Interviewer: The target is the archaeal protein eS17, part of the small ribosomal subunit, and the binder is a nanobody.

The target sequence is: MGRIKQASLKRVANDLMENYGGEFTTDFDTDKFKVQEHTDVRSKKIRNRIAGYIVKVTRNKEAEERKEQESLIESSDSKPTDMEQE

The starting nanobody is: QVKLQESGGGLVQPGESLTLSCAVSVRDSSPNYLGWYRQAPGKQREMVASINRRGNIIYLDSVKGRFTVSRDNTKNTVKLQMNSLKPEDTAIYYCNALWIGDDEIVEYWGQGTQVTVSS

Backbone model:
């Protein structure tokens, strides 16, 4: 009886993202439903952990894309104190 | 304990075919995922193919169109049909099985079977 290994969790999540990647978002509730829809995993606990990892990966991808767009635009030195970048 | 037993490896010429088979000894249920990995000398082990209980499949890009994975949930076996083999496919091929329970994910590996494609 052991804890869920991070590598095994990532394998399942990566399989889902490879097959259904266009359906996953940064919204946990949406991704939770998509994991349930596309897997035969009966454990809600495991499905939620898979969805959490997928959200994390999706957020990181979007953050990297935003940084690339910012560097391409050569925008000003302004530093918003209370706003996210567009 | 779960045991995985591979068979079907061997020495072949480029362009030839091989079928790998893996029998999974199970007590209760078929694995959620079955698959094949390979490792060539001096390289990292890589996934070649993965298939879940529903039949959803992932392939390594370099083998798409040449390799076909299939599983028999009744016999708990997974097969890898390897067509149009190339010297770059030379490796030890490992069977892999993964179960997902309520609080755990359990993964088992076979001992491997050598596939050699001569030039």
């Amino acid at each position: 009886m052991g804890r869920i290994k991070q590598a095994s969790l990532k394998r399942v999540a990566n399989d889902l993202m490879e097959n259904y990647g266009g359906e996953f978002t940064t919204d946990f509730d949406t991704d939770k439903f998509k994991v349930q829809e596309h897997t035969d995993v009966r454990s809600k606990k495991i499905r939620n952990r898979i969805a959490g990892y997928i959200v994390k990966v999706t957020r990181n991808k979007e953050a990297e894309e935003r940084k690339e767009q910012e560097s391409l635009i050569e925008s000003s030195d302004s530093k918003p104190t209370d706003m996210e970048q567009e | 304990q779960v045991k995985l037993q591979e068979s079907g490896g061997g020495l072949v010429q480029p362009g030839e075919s091989l079928t790998l088979s893996c029998a999974v000894s199970v007590r209760d249920s078929s694995p959620n995922y079955l698959g094949w990995y390979r490792q060539a000398p001096g390289k990292q082990r890589e996934m070649v193919a993965s298939i879940n209980r529903r039949g959803n499949i992932i392939y390594l890009d370099s083998v798409k169109g040449r390799f076909t994975v299939s599983r028999d949930n009744t016999k708990n076996t997974v097969k890898l049909q390897m067509n149009s083999l190339k010297p770059e496919d030379t490796a030890i091929y490992y069977c892999n099985a993964l179960w997902i329970g309520d609080d755990e994910i359990v993964e088992y590996w076979g001992q491997g079977t050598q596939v050699t494609v001569s030039s």

Where is the site?

Designer: It spans the target's N-terminus, the helix carrying Arg11 and Asp15, and the region around the Asp40 loop. Numbering is sequential along each chain, with no antibody scheme. All structures and outcomes here are computed predictions, not assay results.

Interviewer: The opening round changes the binder's Asn56 to Leu in CDR2, with Leu98 to Gly and Ile100 to Val in CDR3. Improvement or regression?

Designer: A large predicted regression. Originally, Asn56 hydrogen-bonds to target Tyr20, Leu98 grazes the helix, and Ile100 nestles against target Val12, Val41 and Ile46. The variant cannot be placed reliably. Losing a polar group and hydrophobic bulk could both hurt.

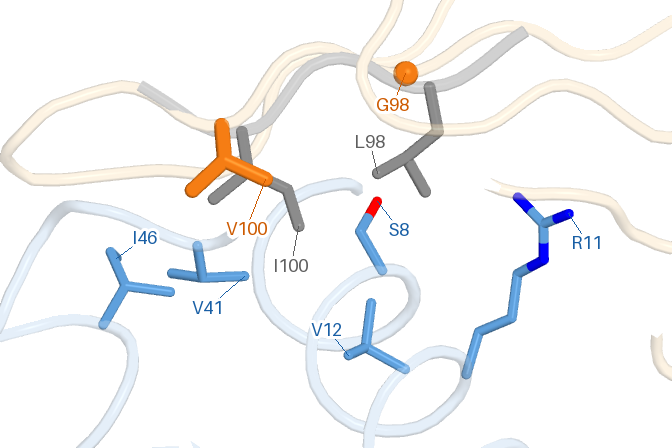
Ile100 to Val and Leu98 to Gly near target Arg11, Val12, Val41 and Ile46, with old side chains gray, new ones orange and target residues blue. In every panel, a dashed line is a polar contact in that particular model; the text goes by what most predictions agree on, which may be fewer bonds.

Interviewer: Does Asp103 to Glu, in CDR3, make it bind better?

Designer: No, predicted binding stays about the same. Both acids form a salt bridge with target Lys45, whose flexible side chain presumably accommodates the extra length.

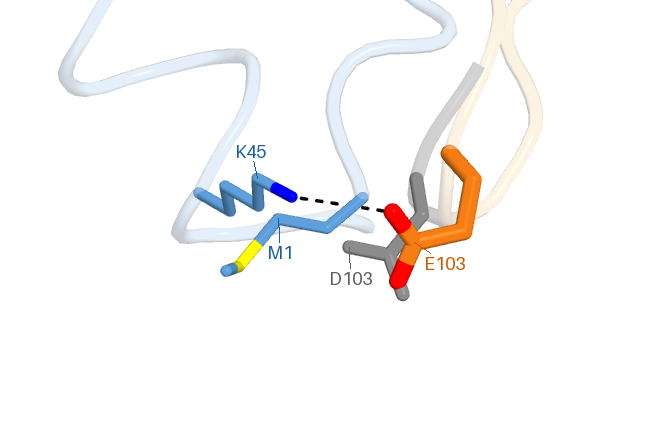
Asp103 to Glu, with target Met1 and Lys45.

Interviewer: Say whether binding rises with Asn32 to Ala and Tyr33 to Thr in CDR1, plus Ile105 to Val in CDR3.

Designer: It doesn't; the prediction falls sharply. In the incumbent, our best design so far, Asn32 hydrogen-bonds to target Asp40, Tyr33 covers target Val12 and Asp15, and Ile105 meets target Ile4, Ser8, Leu9 and Ile46. Every replacement is smaller, perhaps leaving gaps, and no dependable complex emerges.

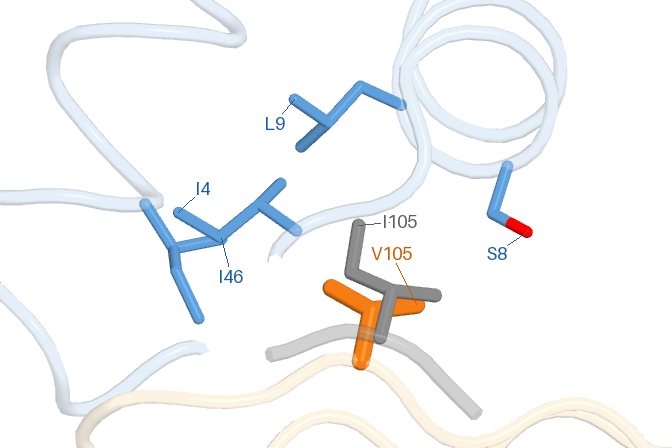
Ile105 to Val, with target Ile4, Ser8, Leu9 and Ile46.

Interviewer: Is Arg53 to His in CDR2, with Leu98 to Met, a gain or a loss?

Designer: Neither; it is predicted to perform on par. His53 replaces a salt bridge to target Asp40 with a hydrogen bond, and binder Arg54 takes over the bridge. Met98 sits closer to target Ser8 and Arg11, but binder Asn32 loses its bond to Asp40. These trades may cancel.

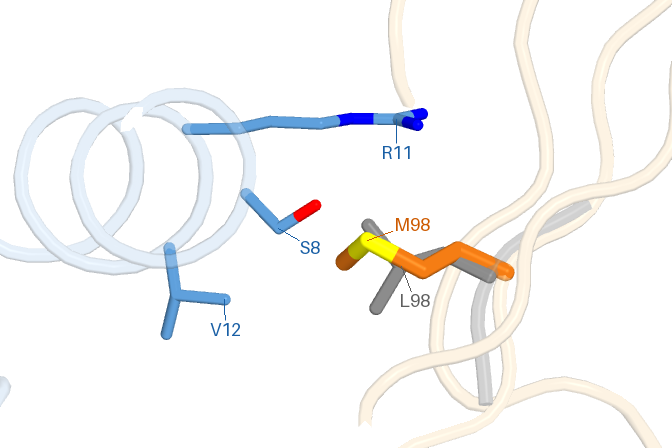
Leu98 to Met, with target Ser8, Arg11 and Val12.

Interviewer: Do Leu34 to Met in CDR1, Arg54 to Asn in CDR2 and Glu104 to Asp in CDR3 help?

Designer: No, computed binding hardly moves. Asn54 gives up arginine's hydrogen bonds to the backbone of target Glu37 and Thr39, while Met34's backbone gains one to target Arg11, possibly compensating. Either acid at 104 only skims the target.

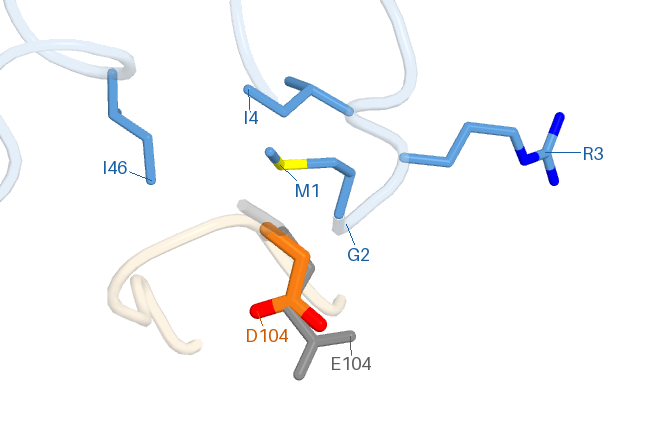
Glu104 to Asp, with target Gly2, Arg3, Ile4 and Ile46.

Interviewer: Say whether Tyr33 to Trp alone raises binding.

Designer: It doesn't; it lowers predicted binding, and the placement becomes uncertain. The larger ring may not fit where tyrosine lies against target Val12 and Asp15.

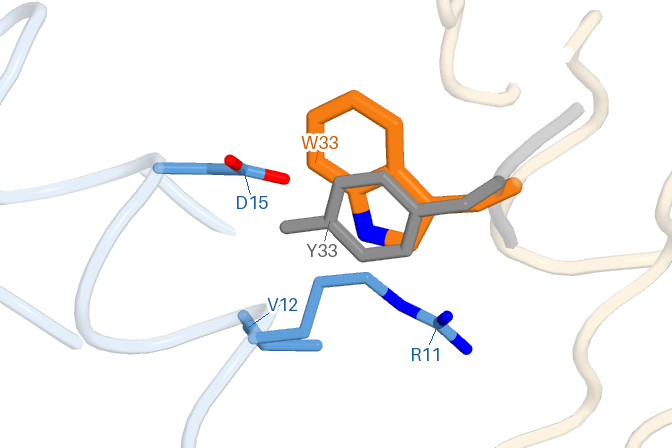
Tyr33 to Trp, with target Arg11, Val12 and Asp15.

Interviewer: Take Asn56 to Gly, Leu98 to Ile and, in CDR3, Glu107 to Leu. Better or worse than the incumbent?

Designer: Far worse in the prediction, with no trustworthy arrangement. Leucine cannot keep Glu107's salt bridge to target Arg11, and glycine cannot keep Asn56's bond to target Tyr20. The lost charge is a plausible cause, but this round doesn't isolate it.

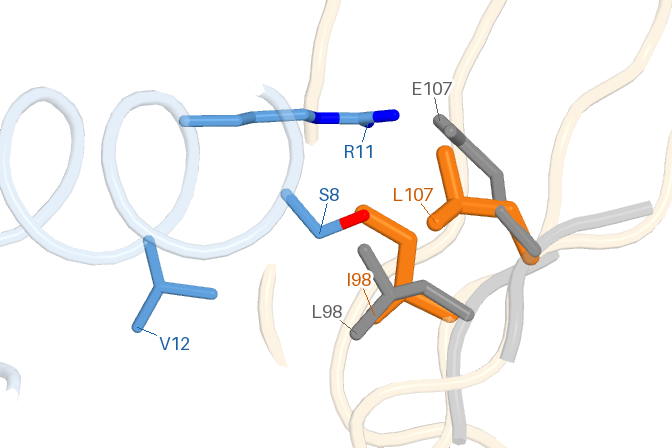
Leu98 to Ile and Glu107 to Leu, with target Ser8, Arg11 and Val12.

Interviewer: Do Ile58 to Val in CDR2, with Asp102 to Trp and Ile105 to Thr in CDR3, improve binding?

Designer: Yes, predicted binding goes up greatly, making this the incumbent. Val58 still rests against target Asp15 and Glu18. Trp102 keeps the backbone hydrogen bond to target Ser43 and adds a broad surface against target Arg42 and Ser43. Thr105 loses isoleucine's contact with target Leu9 and Ile46, but stays against Ile4 and Ser8 and hydrogen-bonds to the backbone of Arg3 and Lys5. Its hydroxyl probably suits that exposed backbone, though the mutations share the credit.

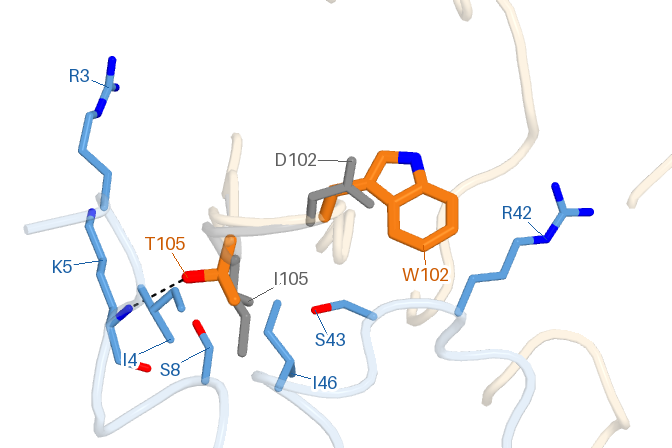
Ile105 to Thr and Asp102 to Trp, with target Arg3, Lys5, Arg42 and Ser43.

Interviewer: Say whether Tyr33 to His with Glu104 to Gln adds to that.

Designer: It doesn't; predicted binding drops steeply and the docking is unreliable. Histidine offers less surface to target Val12 and Asp15. Glu104 now lies against target Arg3, so removing its charge might also cost something.

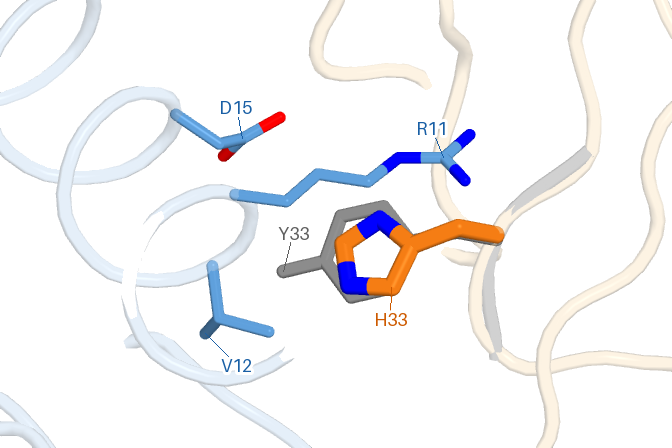
Tyr33 to His, laid onto the earlier design's pose, with target Arg11, Val12 and Asp15.

Interviewer: Are Arg54 to Leu, Ile100 to Met and Asp103 to Ser an advance or a setback?

Designer: A large predicted setback, leaving no well-defined complex. Arg54 only brushes the target in this incumbent, so I suspect the others. Serine cannot form Asp103's salt bridge with target Lys45, and methionine may fit target Val41 and Ile46 less snugly than branched isoleucine.

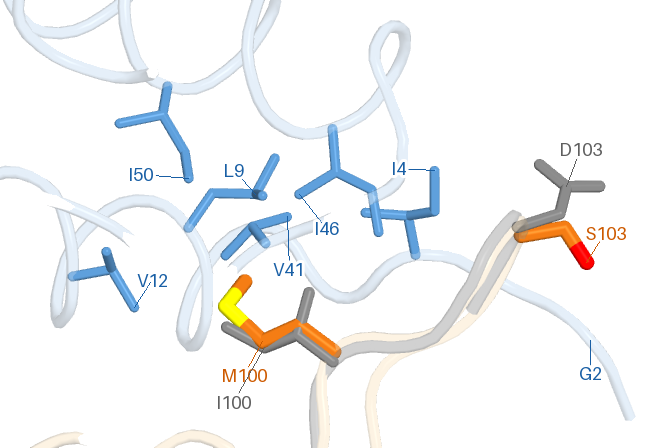
Ile100 to Met and Asp103 to Ser, with target Ile4, Val12, Val41 and Ile46.

Interviewer: Does Tyr33 to Phe with Leu98 to Tyr bind better?

Designer: No, it is expected to bind far worse, and its position is unresolved. Phenylalanine removes a hydroxyl near target Asp15, while tyrosine adds bulk where Leu98 meets target Ser8. Either could be responsible.

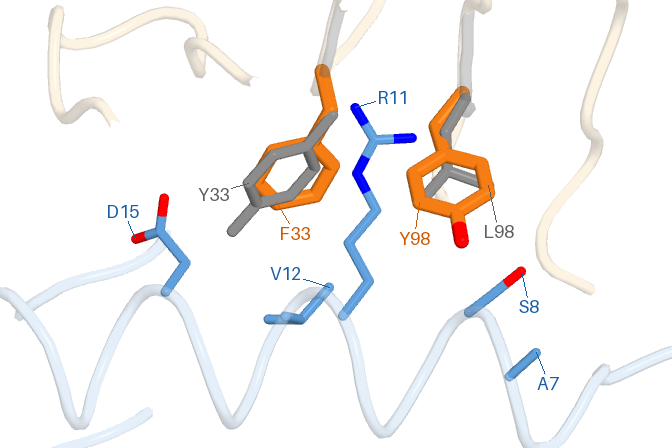
Tyr33 to Phe and Leu98 to Tyr, laid onto the earlier design's pose, with target Ser8, Arg11, Val12 and Asp15.

Interviewer: Say whether Asn56 to Thr raises binding.

Designer: It doesn't; predicted binding is flat, so the incumbent stays. Threonine leans on target Asn19 instead of hydrogen-bonding to target Tyr20, and the binder's framework Tyr37 loses a bond to target Arg11. Neither bond appears essential.

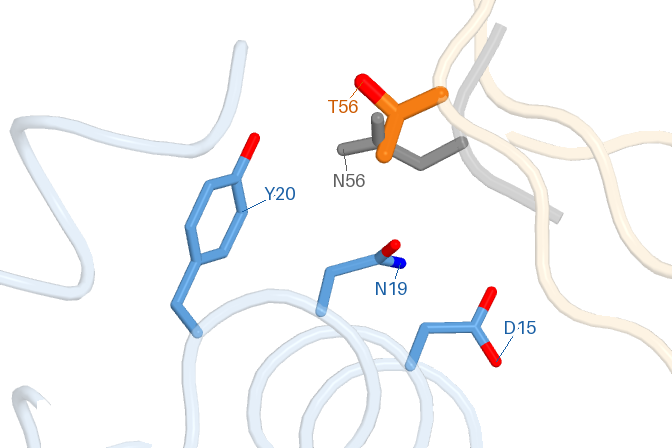
Asn56 to Thr, with target Asp15, Asn19 and Tyr20.

Interviewer: In CDR2, are Asn52 to Ser and Arg53 to Gln an improvement or a regression?

Designer: A predicted improvement, and both carry forward. Ser52 brushes target Asp15, where asparagine had no lasting contact. Gln53 surrenders the salt bridge to target Asp40, and binder Arg54 takes it up. Binder Asn56 settles against target Tyr20, while binder Asn32 and Tyr37 lose hydrogen bonds. A similar handover came without a gain in the His53 round, so contacts don't fully explain this.

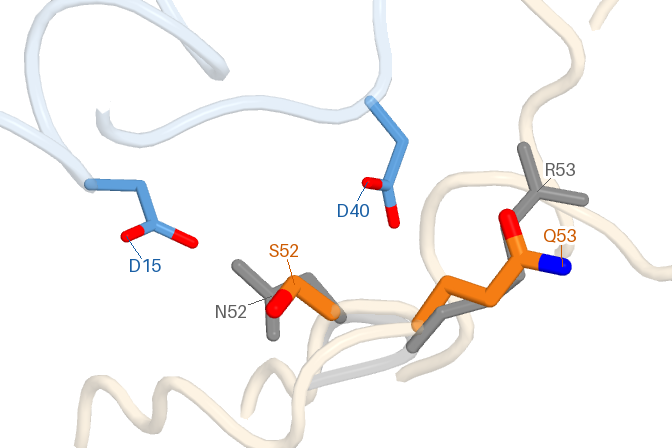
Arg53 to Gln and Asn52 to Ser, with target Asp15 and Asp40.

Interviewer: Does Tyr33 to Leu with Asp103 to Ser strengthen binding?

Designer: No, modelled binding is much weaker, with no credible placement. This removes both the ring over target Val12 and Asp15 and the charge paired with target Lys45, so their effects can't be separated.

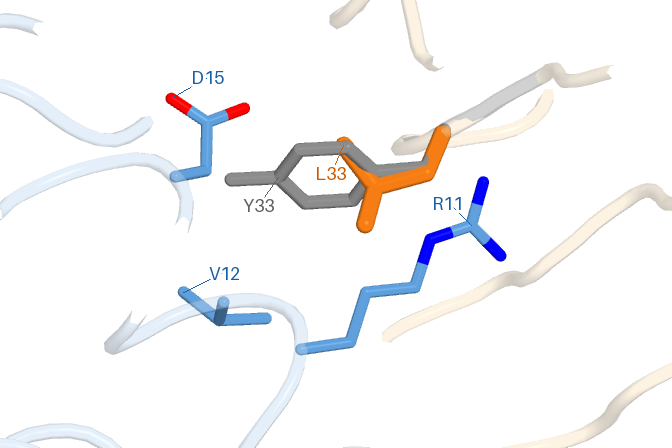
Tyr33 to Leu, laid onto the earlier design's pose, with target Arg11, Val12 and Asp15.

Interviewer: Say whether Leu98 to Lys raises binding.

Designer: It doesn't; it greatly lowers predicted binding. Leucine sits against target Ser8, but the variant docks differently, with lysine forming salt bridges to target Glu64 and Glu68. A positive charge is probably unwelcome near target Arg11, and new salt bridges elsewhere need not mean a better design.

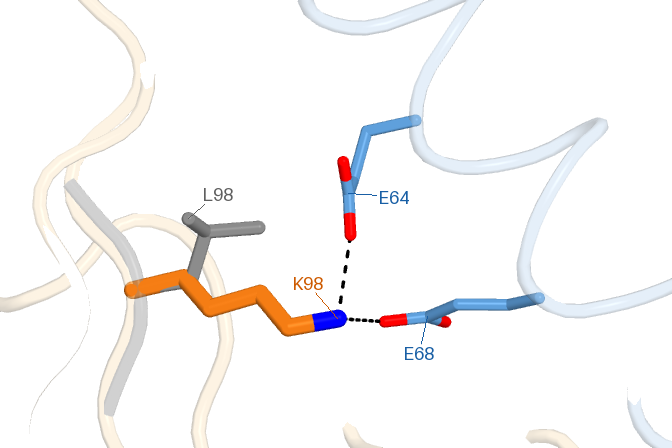
Leu98 to Lys, with the old binder laid onto the new pose, near target Glu64 and Glu68.

Interviewer: Is Tyr33 to Ile alone a step forward or back?

Designer: A long step back in the prediction, with no settled binding mode. Since tryptophan also loses on its own, hydrophobicity seems insufficient beside target Val12 and Asp15. Tyrosine's shape and hydroxyl may both matter.

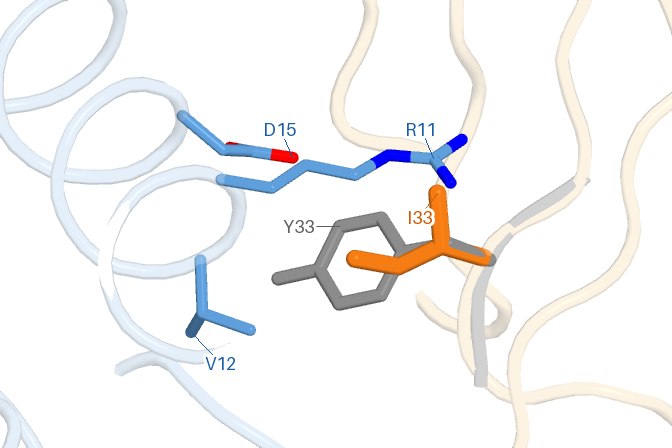
Tyr33 to Ile, laid onto the earlier design's pose, with target Arg11, Val12 and Asp15.

Interviewer: Does Ser50 to Tyr, in CDR2, make it bind better?

Designer: Yes, predicted binding goes up, giving a new incumbent. Serine hydrogen-bonds to target Arg11; tyrosine lies against that residue and hydrogen-bonds to the backbone of Arg11 and Asp15. Binder Tyr37 regains its bond to Arg11 and Asn56 gains one to Asp15, though binder Met47 loses touch with Arg11. The ring probably fills space that serine leaves open.

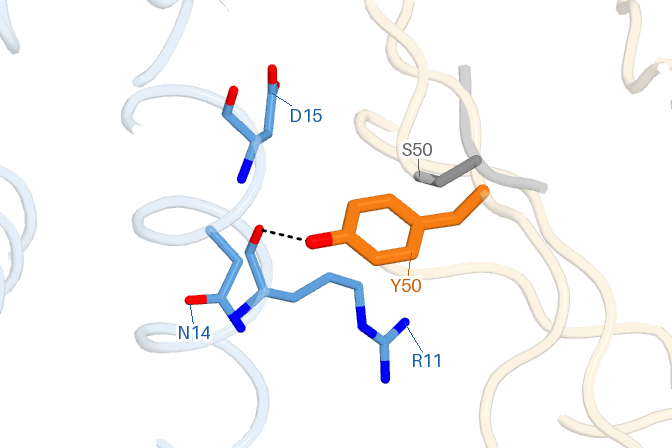
Ser50 to Tyr, with target Arg11, Asn14 and Asp15.

Interviewer: Say whether Gln53 to Lys, Arg54 to Thr and Glu107 to Tyr raise binding.

Designer: They don't; the prediction is far worse and the complex ill-defined. Gln53 only grazes target Asp40, but Arg54 now forms a salt bridge with it and bonds to the backbone of target Glu37, His38 and Thr39. Threonine lacks that reach and charge, and tyrosine forfeits Glu107's salt bridge to target Arg11. Either loss could matter.

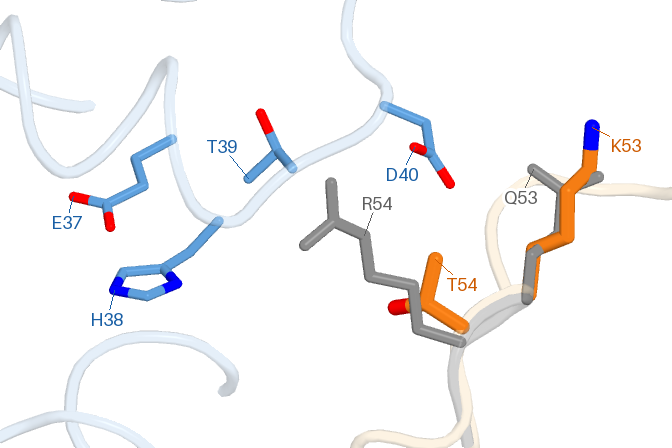
Arg54 to Thr and Gln53 to Lys, laid onto the earlier design's pose, with target Glu37, His38, Thr39 and Asp40.

Interviewer: Which design is best overall?

Designer: The one carrying Ser50 to Tyr, Asn52 to Ser, Arg53 to Gln, Ile58 to Val, Asp102 to Trp and Ile105 to Thr. It is predicted to bind far better than the start, with a confidently modelled interface.

Its sequence is: QVKLQESGGGLVQPGESLTLSCAVSVRDSSPNYLGWYRQAPGKQREMVAYISQRGNIVYLDSVKGRFTVSRDNTKNTVKLQMNSLKPEDTAIYYCNALWIGWDETVEYWGQGTQVTVSS

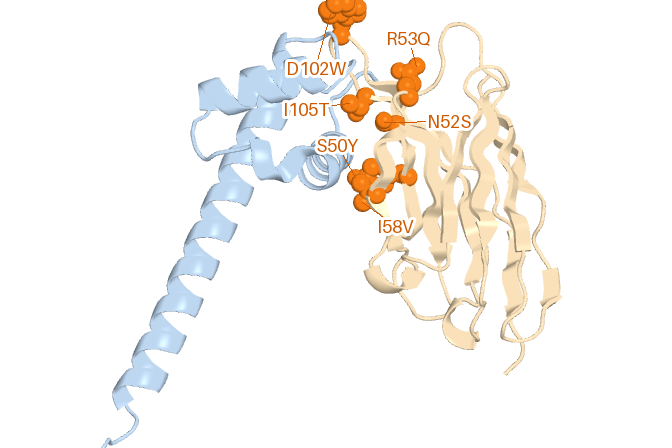
The final complex, target pale blue and binder pale orange, with side chains that differ from the start as orange spheres.

Interviewer: What does this target want from a binder?

Designer: The predictions favor tyrosines at binder positions 33 and 50, offering rings and hydrogen bonds to the helix around target Arg11 and Asp15. They favor Trp102 against target Arg42 and Ser43 and Thr105 along the target's N-terminal backbone, although those arrive together with Val58. The best design also keeps hydrophobic Ile100 against target Val41 and Ile46, and pairs charges: Glu107 with target Arg11, Asp103 with target Lys45, and Arg54 with target Asp40. Glutamate serves equally at 103, as does threonine at 56.

The clearest things to avoid are replacing Tyr33 and putting lysine at 98, where leucine or methionine fits. Removing the acid at 103 or 107 also looks risky, though that evidence comes only from combined mutations.